A tryptophan on a beta strand lies at the center of the binding site on this target, the septum formation protein from Schaalia. The starting design is an 86-residue minibinder. All structures and binding effects here are computed, not measured.

Target: MNVTPHRKGVLPAAIRWAFAATSVALLLSSCSQSLILHLKEGQCVNLPAEASAATIDVLPCTSAHDAEIVGIEEITENALPPESTLEELAFTQCHAHFTRYIGVDANDSQLDAMWLLPTPASWKAGDRSIVCLAVVSDDSPLTASVKDTHY

Starting design: MKLWSPLDYFKSKKDEIKEILLVYEKNEKKLDKMKSKEEVKEFYKKKFGEDWEFAYEFYQTIEKAKRLSEKRYKELKKELKEDLGL

Modelled complex:
Amino acid sequence: MNVTPHRKGVLPAAIRWAFAATSVALLLSSCSQSLILHLKEGQCVNLPAEASAATIDVLPCTSAHDAEIVGIEEITENALPPESTLEELAFTQCHAHFTRYIGVDANDSQLDAMWLLPTPASWKAGDRSIVCLAVVSDDSPLTASVKDTHY
Amino acid sequence: MKLWSPLDYFKSKKDEIKEILLVYEKNEKKLDKMKSKEEVKEFYKKKFGEDWEFAYEFYQTIEKAKRLSEKRYKELKKELKEDLGL
Repeated sequence: MNVTPHRKGVLPAAIRWAFAATSVALLLSSCSQSLILHLKEGQCVNLPAEASAATIDVLPCTSAHDAEIVGIEEITENALPPESTLEELAFTQCHAHFTRYIGVDANDSQLDAMWLLPTPASWKAGDRSIVCLAVVSDDSPLTASVKDTHY
Repeated sequence: MKLWSPLDYFKSKKDEIKEILLVYEKNEKKLDKMKSKEEVKEFYKKKFGEDWEFAYEFYQTIEKAKRLSEKRYKELKKELKEDLGL
């Protein structure tokens, strides 16, 4: 998310040693990328613009973010299940994780349940997780953890 | 990984959802006047028998969209109808 074209428009394309200064500024944004294999309940994330991704941005829950991880469901089959099987499991399990984590059923919440499923590519790389997410129903950013909020 | 939503789950069950959507639309005003979740559940039990829970899950999803945004609700129904060939 870039709320403005730039954060005050002051982070121009920079040369290599201004690159170091720009890198320090970017580090101050408190954003880091994580491989999908390392995601955990309670992490706050920005979702990629692409429908699928190999990495995801993890950031402090106090920073503006797209989603919060409300649970991880492990897939125990040896082969990647069909998408319809994964969708059915994710729908059931992620709604259960959502309710436990937030304290209110998704159908009664200001938030929506969503989930990340393995792809053939990520499965080959070792991904065995259904990642259960909470997002705001109108795509507004979150600025705090939603755990136990009943939001 | 690939991002998915409850809408994608319902789209994956195309044959089941077509009838459920038509029943919902035909009865939308009646459903809007019901005063409790239990009254709505009884409607769906009578209409769908053993398959009532799936139909009720769909109802809850589309009703949440309707409560949050009229624009979102209309877009959701249009998208479902296009996927279902209606």

Each trial mutates the incumbent, the best design so far, and only a predicted gain is carried forward. Mutated residues are the binder's; residues with three-letter names are the target's unless marked otherwise.

## Trial 1

On the binder's strand, leucine 3 touches Leu47, Met114 and Leu116, and tryptophan 4 touches Glu83, Glu87, Trp115 and Leu117. What follows from mutating leucine 3 to phenylalanine, tryptophan 4 to tyrosine and, beside Asn107, glutamine 60 to threonine?

Result: Predicted binding is reduced. The tyrosine and threonine hydrogen-bond to Glu83 and Asn107 respectively, but the phenylalanine misses Met114, perhaps fitting less well than leucine.

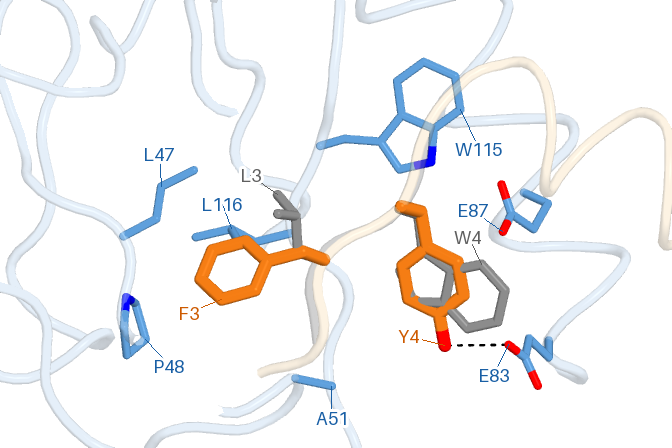
Leucine 3 to phenylalanine and tryptophan 4 to tyrosine, with old side chains gray, new ones orange and target residues, including Leu47 and Trp115, blue. Throughout, dashed lines are the polar contacts of just the one model drawn; the text follows the consensus of the predictions, so the two can differ.

## Trial 2

Proline 6, in helix 1, rests against Phe91 and Trp115; lysine 64, in helix 4, bonds to Asp112 and the backbone of Ala106, Ser109 and Leu111. What about proline 6 to isoleucine, lysine 64 to phenylalanine and tryptophan 4 to methionine?

Result: The predicted loss is large, and the binder cannot be reliably placed. One possible cause is that phenylalanine cannot make lysine's polar bonds.

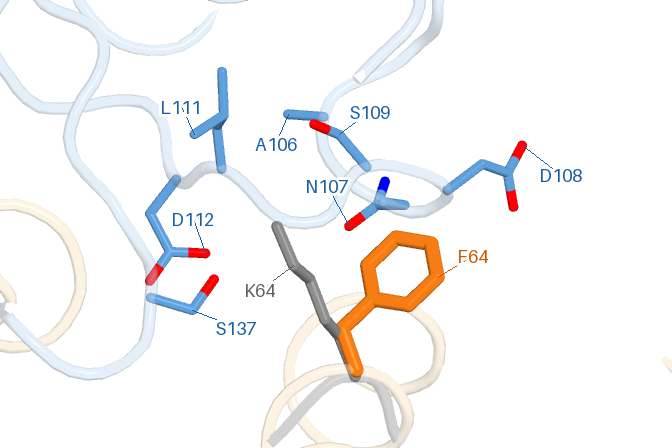
Lysine 64 to phenylalanine, overlaid on the earlier pose near Ala106 and Asp112.

## Trial 3

Aspartate 8 grazes Glu87, while leucine 68 grazes Gln110 and Ser137. How do aspartate 8 to asparagine, leucine 68 to methionine and leucine 3 to lysine fare?

Result: The modelled interaction gets weaker. The binder shifts, and the methionine settles against Gln110 and Ser137. The lysine finds no lasting partner, probably because its charge suits the hydrophobic patch poorly.

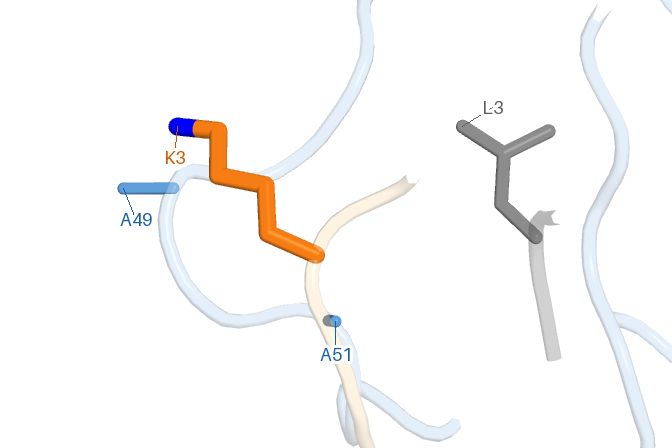
Leucine 3 to lysine near Ala49 and Ala51, with the old binder overlaid on the new pose.

## Trial 4

Serine 5, just past the strand, touches Met114. What comes of serine 5 to arginine, leucine 3 to isoleucine and aspartate 8 to phenylalanine?

Result: Predicted binding is greatly reduced. No dependable arrangement emerges, so contacts cannot explain why.

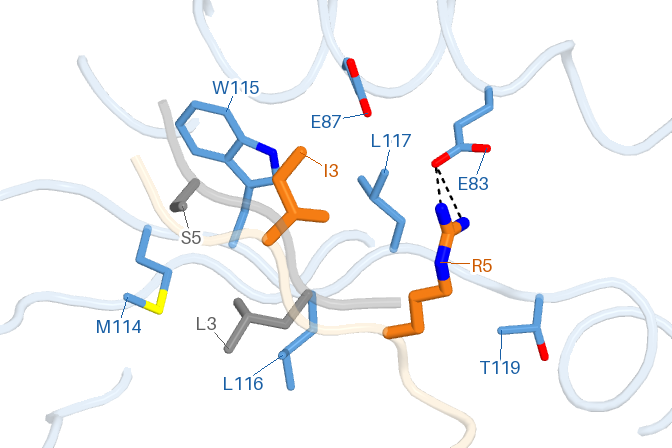
Leucine 3 to isoleucine and serine 5 to arginine, with Met114, Trp115 and Leu116.

## Trial 5

Tryptophan 4 lies against Glu83 and Glu87, while the binder's aspartate 83, in helix 5, has no regular target partner. What about tryptophan 4 to lysine and aspartate 83 to isoleucine?

Result: Predicted binding is improved, and both mutations enter the incumbent. The lysine keeps the backbone bond to Trp115 and forms salt bridges with Glu83 and Glu87; binder Lys2 now also pairs with Glu83. The isoleucine stays out of contact, so complementary charge is the likely cause.

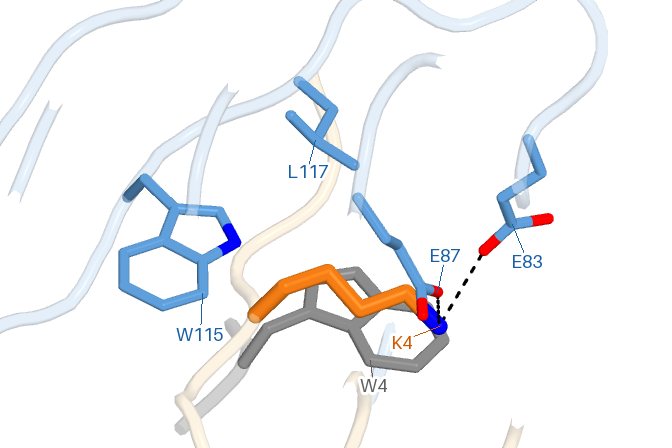
Tryptophan 4 to lysine near Glu83 and Glu87, with the old binder overlaid on the new pose.

## Trial 6

Glutamine 60, in helix 4, touches Asn107; glutamate 75 is off the interface. What do glutamine 60 to lysine and glutamate 75 to lysine do?

Result: Predicted binding is essentially unchanged. Binder Lys60 still touches Asn107 but finds no salt bridge.

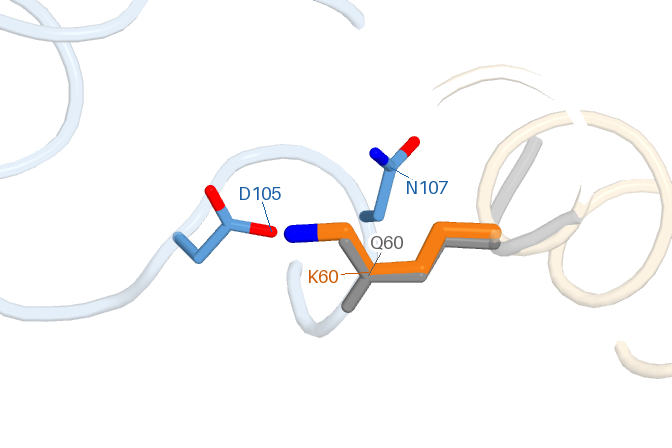
Glutamine 60 to lysine near Asp105 and Asn107.

## Trial 7

In helix 1, phenylalanine 10 meets Phe91 and serine 12 brushes Glu87. What follows from phenylalanine 10 to tyrosine, serine 12 to asparagine and glutamine 60 to arginine?

Result: The modelled interaction stays about level. The tyrosine keeps Phe91, the asparagine bonds to Glu87 and the arginine pairs with Asp108. Lost contacts from binder Pro6 and Glu57 may offset the additions.

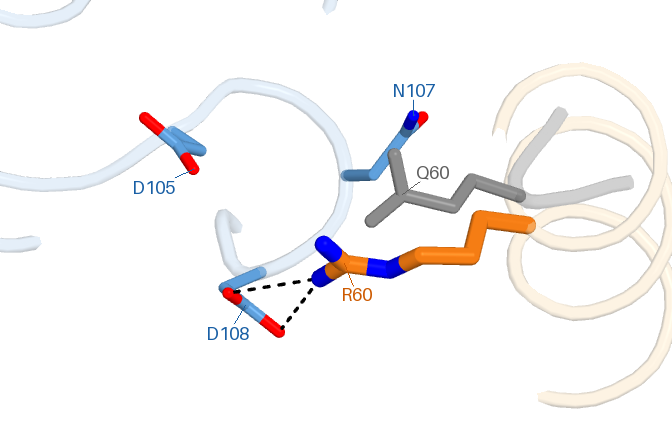
Glutamine 60 to arginine near Asn107 and Asp108.

## Trial 8

Methionine 1, at the binder's tip, touches Ile36 and Leu116, and lysine 64 pairs with Asp112. How do methionine 1 to valine and lysine 64 to glutamine fare?

Result: A large predicted loss follows. The valine keeps its neighbors and adds others, but the glutamine gives up Asp112 and Ser109, suggesting that the positive charge matters.

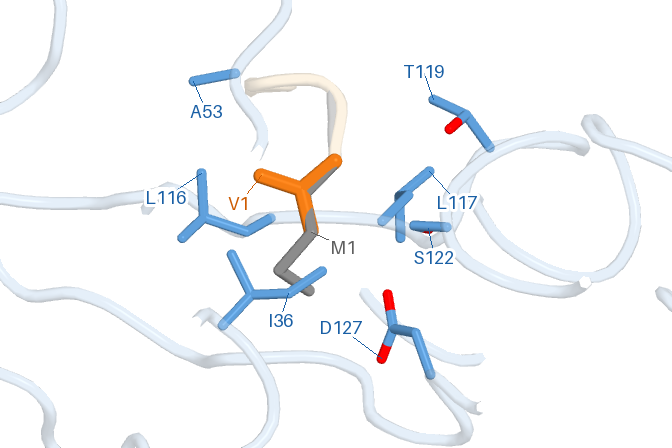
Methionine 1 to valine near Ile36 and Leu116.

## Trial 9

Lysine 13, in a loop, brushes Glu88; arginine 72, in helix 5, bonds to the Ser137 backbone. What about lysine 13 to arginine, arginine 72 to lysine and phenylalanine 10 to tyrosine?

Result: The modelled interaction gets stronger, and all three join the incumbent. Binder Lys72 keeps Ser137 and adds a salt bridge to Asp139, a plausible but unisolated cause. The tyrosine retains Phe91, and the arginine has no stable partner.

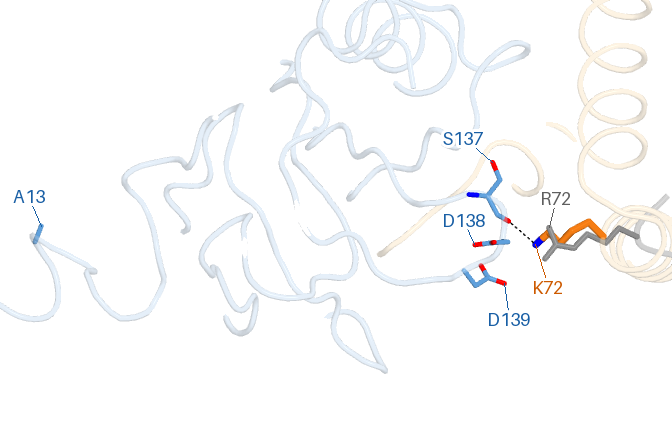
Arginine 72 to lysine near Ser137 and Asp139.

## Trial 10

Glutamine 60 still touches Asn107. What does glutamine 60 to arginine do alongside two mutations off the interface, leucine 21 to tyrosine and lysine 71 to glutamate?

Result: Predicted binding is about the same. The arginine pairs with Asp105 and Asp108, but such surface bridges may barely repay the cost of displacing water.

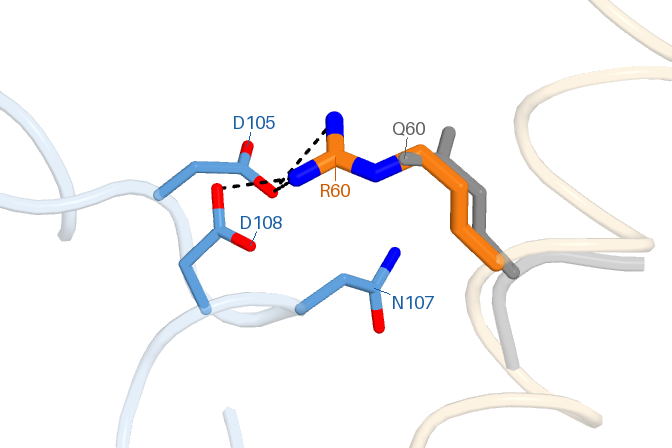
Glutamine 60 to arginine near Asp105 and Asp108.

## Trial 11

Methionine 1 now touches Leu37 and Leu116, tyrosine 9 meets Glu87, Glu88 and Phe91, and leucine 68 rests on Ser137. What comes of methionine 1 to phenylalanine, tyrosine 9 to phenylalanine and leucine 68 to histidine?

Result: Predicted binding is reduced. Binder Phe1 reaches more of the target, binder Phe9 keeps the same neighbors, and the histidine moves to Asp138. These contacts offer no clear explanation.

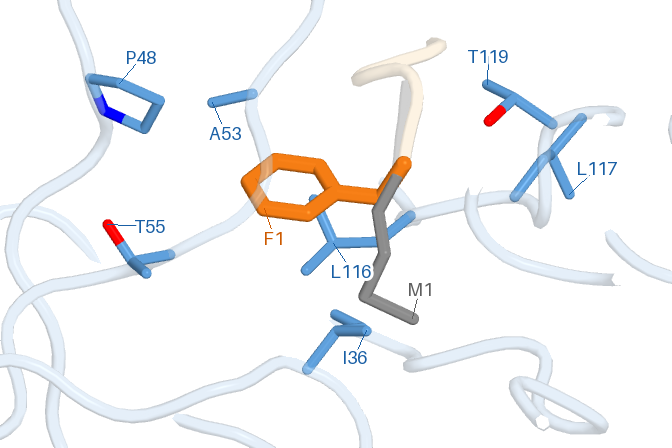
Methionine 1 to phenylalanine near Ile36, Pro48 and Leu116.

## Trial 12

Lysine 4 pairs with Glu83 and Glu87, and aspartate 8 grazes the latter. What about lysine 4 to tyrosine, aspartate 8 to glutamate and methionine 1 to glutamate?

Result: The modelled interaction gets much weaker. The binder shifts, its strand loses its salt bridges, and binder Glu1 approaches Asp127. Added negative charge probably suits this acidic surface poorly.

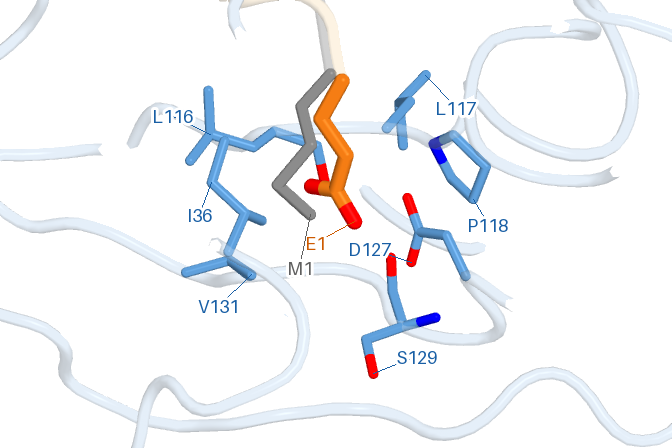
Methionine 1 to glutamate near Leu116 and Asp127.

## Trial 13

On the strand, lysine 2 pairs with Glu83; nearby, serine 5 touches Met114. How do lysine 2 to aspartate and serine 5 to aspartate fare?

Result: There is a predicted loss. Binder Asp2 trades Glu83 for Ser52 and Thr119, while binder Asp5 keeps Met114. Repulsion from the acidic target may be responsible.

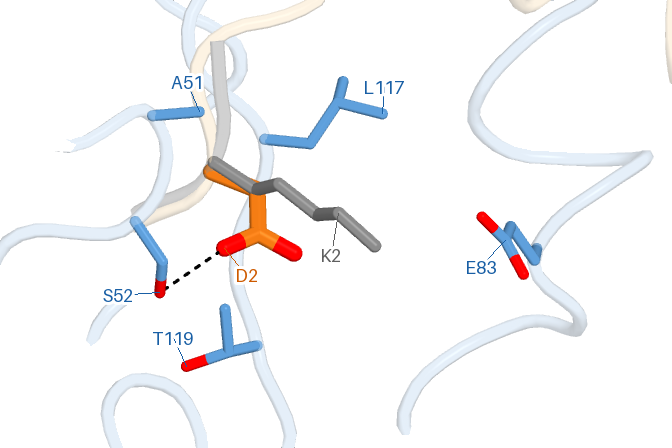
Lysine 2 to aspartate near Ser52 and Glu83.

## Trial 14

Lysine 2 also bonds to Leu117, backbone to backbone. What follows from lysine 2 to phenylalanine and, off the interface, glutamate 19 to lysine?

Result: Predicted binding holds roughly steady. The backbone bond survives, and the ring's contacts with Ser52 and Thr119 may compensate for the lost salt bridge.

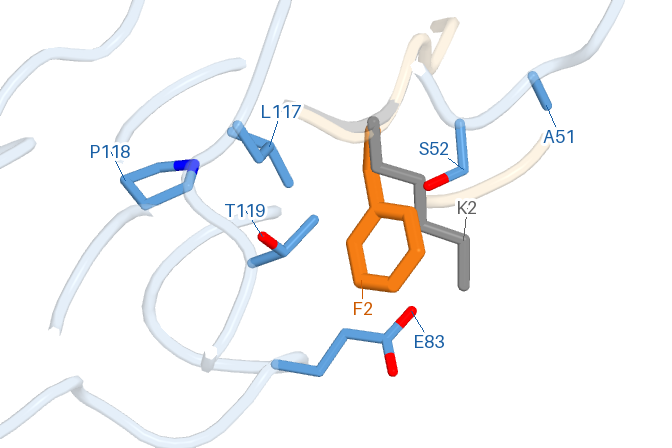
Lysine 2 to phenylalanine near Ser52 and Thr119.

## Trial 15

Proline 6 meets Phe91 and Trp115, and lysine 72 bonds to Ser137 and Asp139. What about proline 6 to glutamine, lysine 72 to glutamate and glutamine 60 to arginine?

Result: Predicted binding is sharply reduced. The glutamine bonds to His95 but leaves Trp115, and the glutamate loses lysine's bonds. These two are the likelier causes, since the arginine repeats its contacts from trial 10.

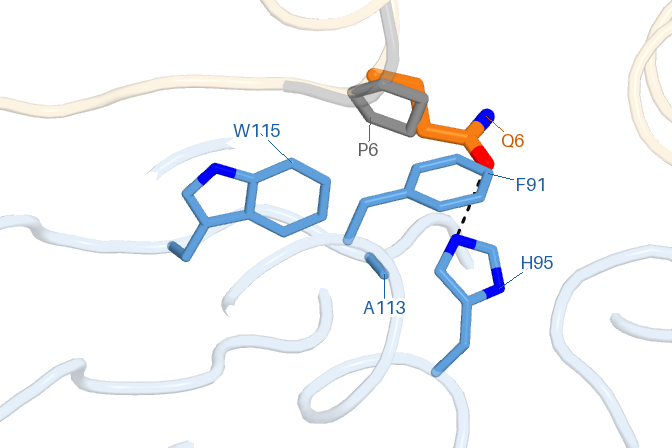
Proline 6 to glutamine near Phe91, His95 and Trp115.

## Trial 16

Lysine 37, in helix 3, pairs with Asp108, while leucine 3 and proline 6 cover hydrophobic patches. What do leucine 3 to phenylalanine, proline 6 to glycine and lysine 37 to leucine do?

Result: The predicted loss is large, with no trustworthy placement of the binder. Poorer packing and a missing charge could both contribute.

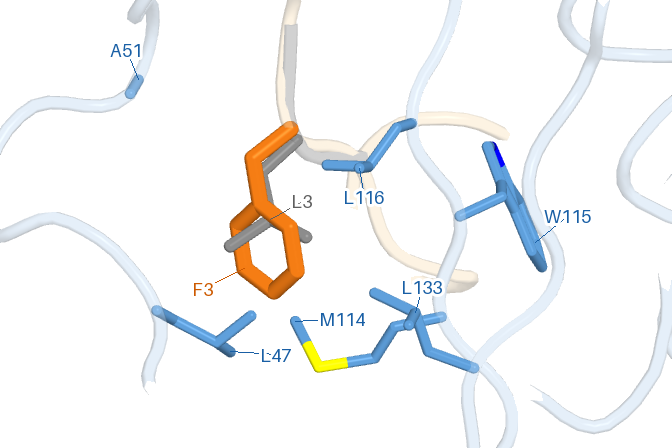
Leucine 3 to phenylalanine, with Leu47, Met114 and Leu116.

## Trial 17

Leucine 3 lies on Met114 and Leu116, and tyrosine 9 against the helix bearing Phe91. What comes of leucine 3 to valine and tyrosine 9 to glycine?

Result: The modelled interaction gets far weaker, and the binder's position becomes uncertain. Smaller side chains probably leave gaps, and glycine may loosen helix 1.

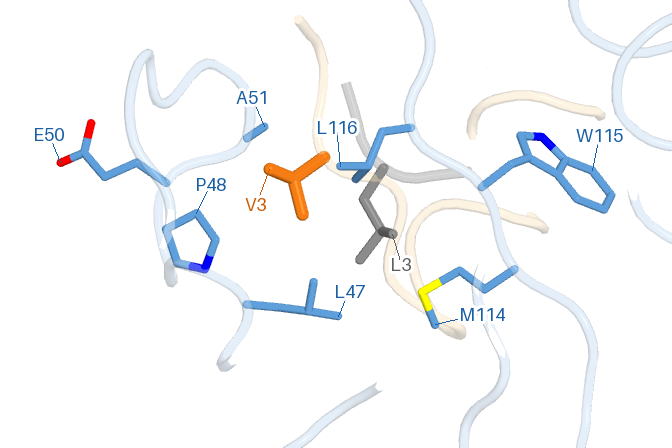
Leucine 3 to valine, with Leu47, Met114 and Leu116.

## Trial 18

Lysine 2 pairs with Glu83, and tyrosine 10 meets Phe91. How do lysine 2 to tyrosine and tyrosine 10 to valine fare?

Result: Predicted binding is greatly reduced. Binder Tyr2 touches Ser52, Thr119 and Pro120, while the valine misses Phe91. A ring at position 2 is tolerated in trial 14, so suspicion falls on the valine.

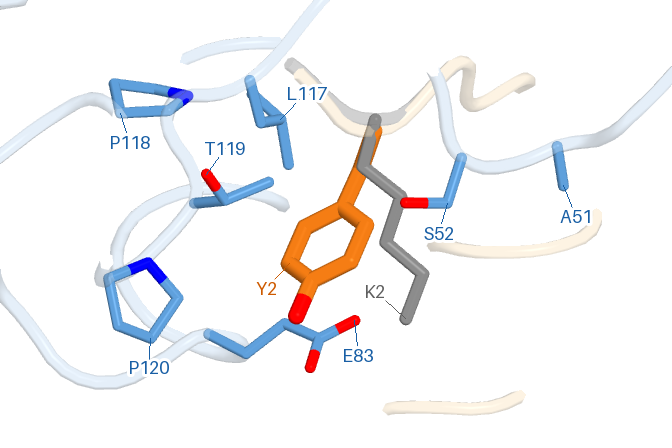
Lysine 2 to tyrosine near Ser52, Thr119 and Pro120.

## Trial 19

Tyrosine 10 touches Phe91, and leucine 68, in helix 4, touches Ser137. What about tyrosine 10 to leucine and leucine 68 to valine?

Result: A predicted loss follows. The valine touches Ser137 and Asp138, but the leucine misses Phe91, again suggesting that position 10 needs a ring.

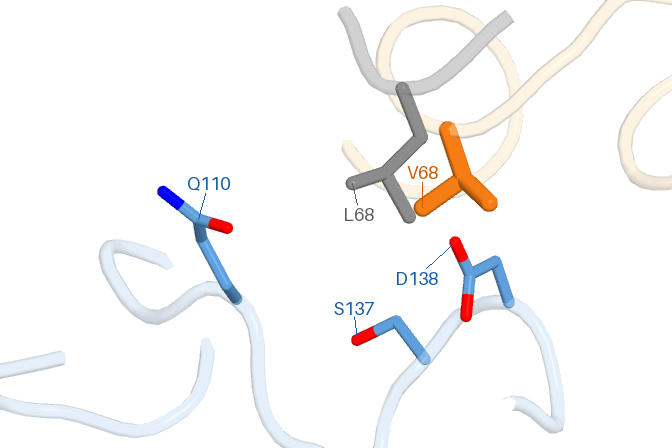
Leucine 68 to valine near Ser137 and Asp138.

## The final design

The best design comes from trial 9: MKLKSPLDYYKSRKDEIKEILLVYEKNEKKLDKMKSKEEVKEFYKKKFGEDWEFAYEFYQTIEKAKRLSEKKYKELKKELKEILGL

It carries tryptophan 4 to lysine, phenylalanine 10 to tyrosine, lysine 13 to arginine, arginine 72 to lysine and aspartate 83 to isoleucine. Its interface is confidently modelled, and predicted binding is greatly improved over the start.

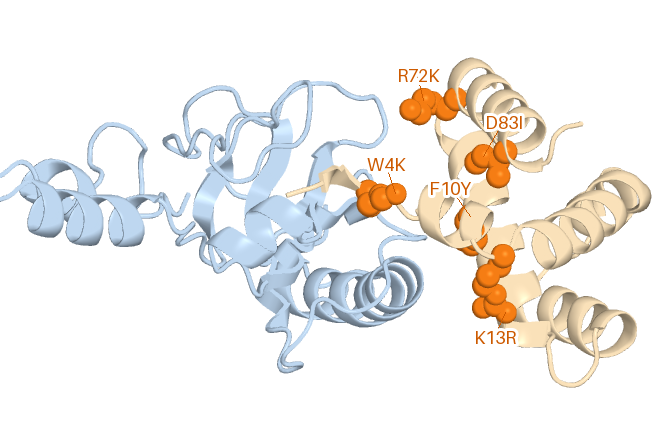
The final complex, target pale blue and binder pale orange, with side chains that differ from the start as orange spheres.

## What the predictions favor

Because mutations come in groups, advice on single positions is inferred. The predictions favor a binder strand paired with the target's at Trp115 and Leu117, with leucine at position 3 on the hydrophobic patch and lysine at 4 facing Glu83 and Glu87. Around Phe91, they favor proline at 6 and aromatic rings at 9 and 10. Lysines at 64 and 72 suit Asp112, Asp139 and the neighboring backbone.

Binder position 2 accepts lysine or phenylalanine, and positive charge at 60 brings no evident predicted gain. The predictions argue against replacing leucine 3 or proline 6, shrinking the rings at 9 and 10, removing the charge at 64, and placing acidic residues at 72 or in and around the binder's strand.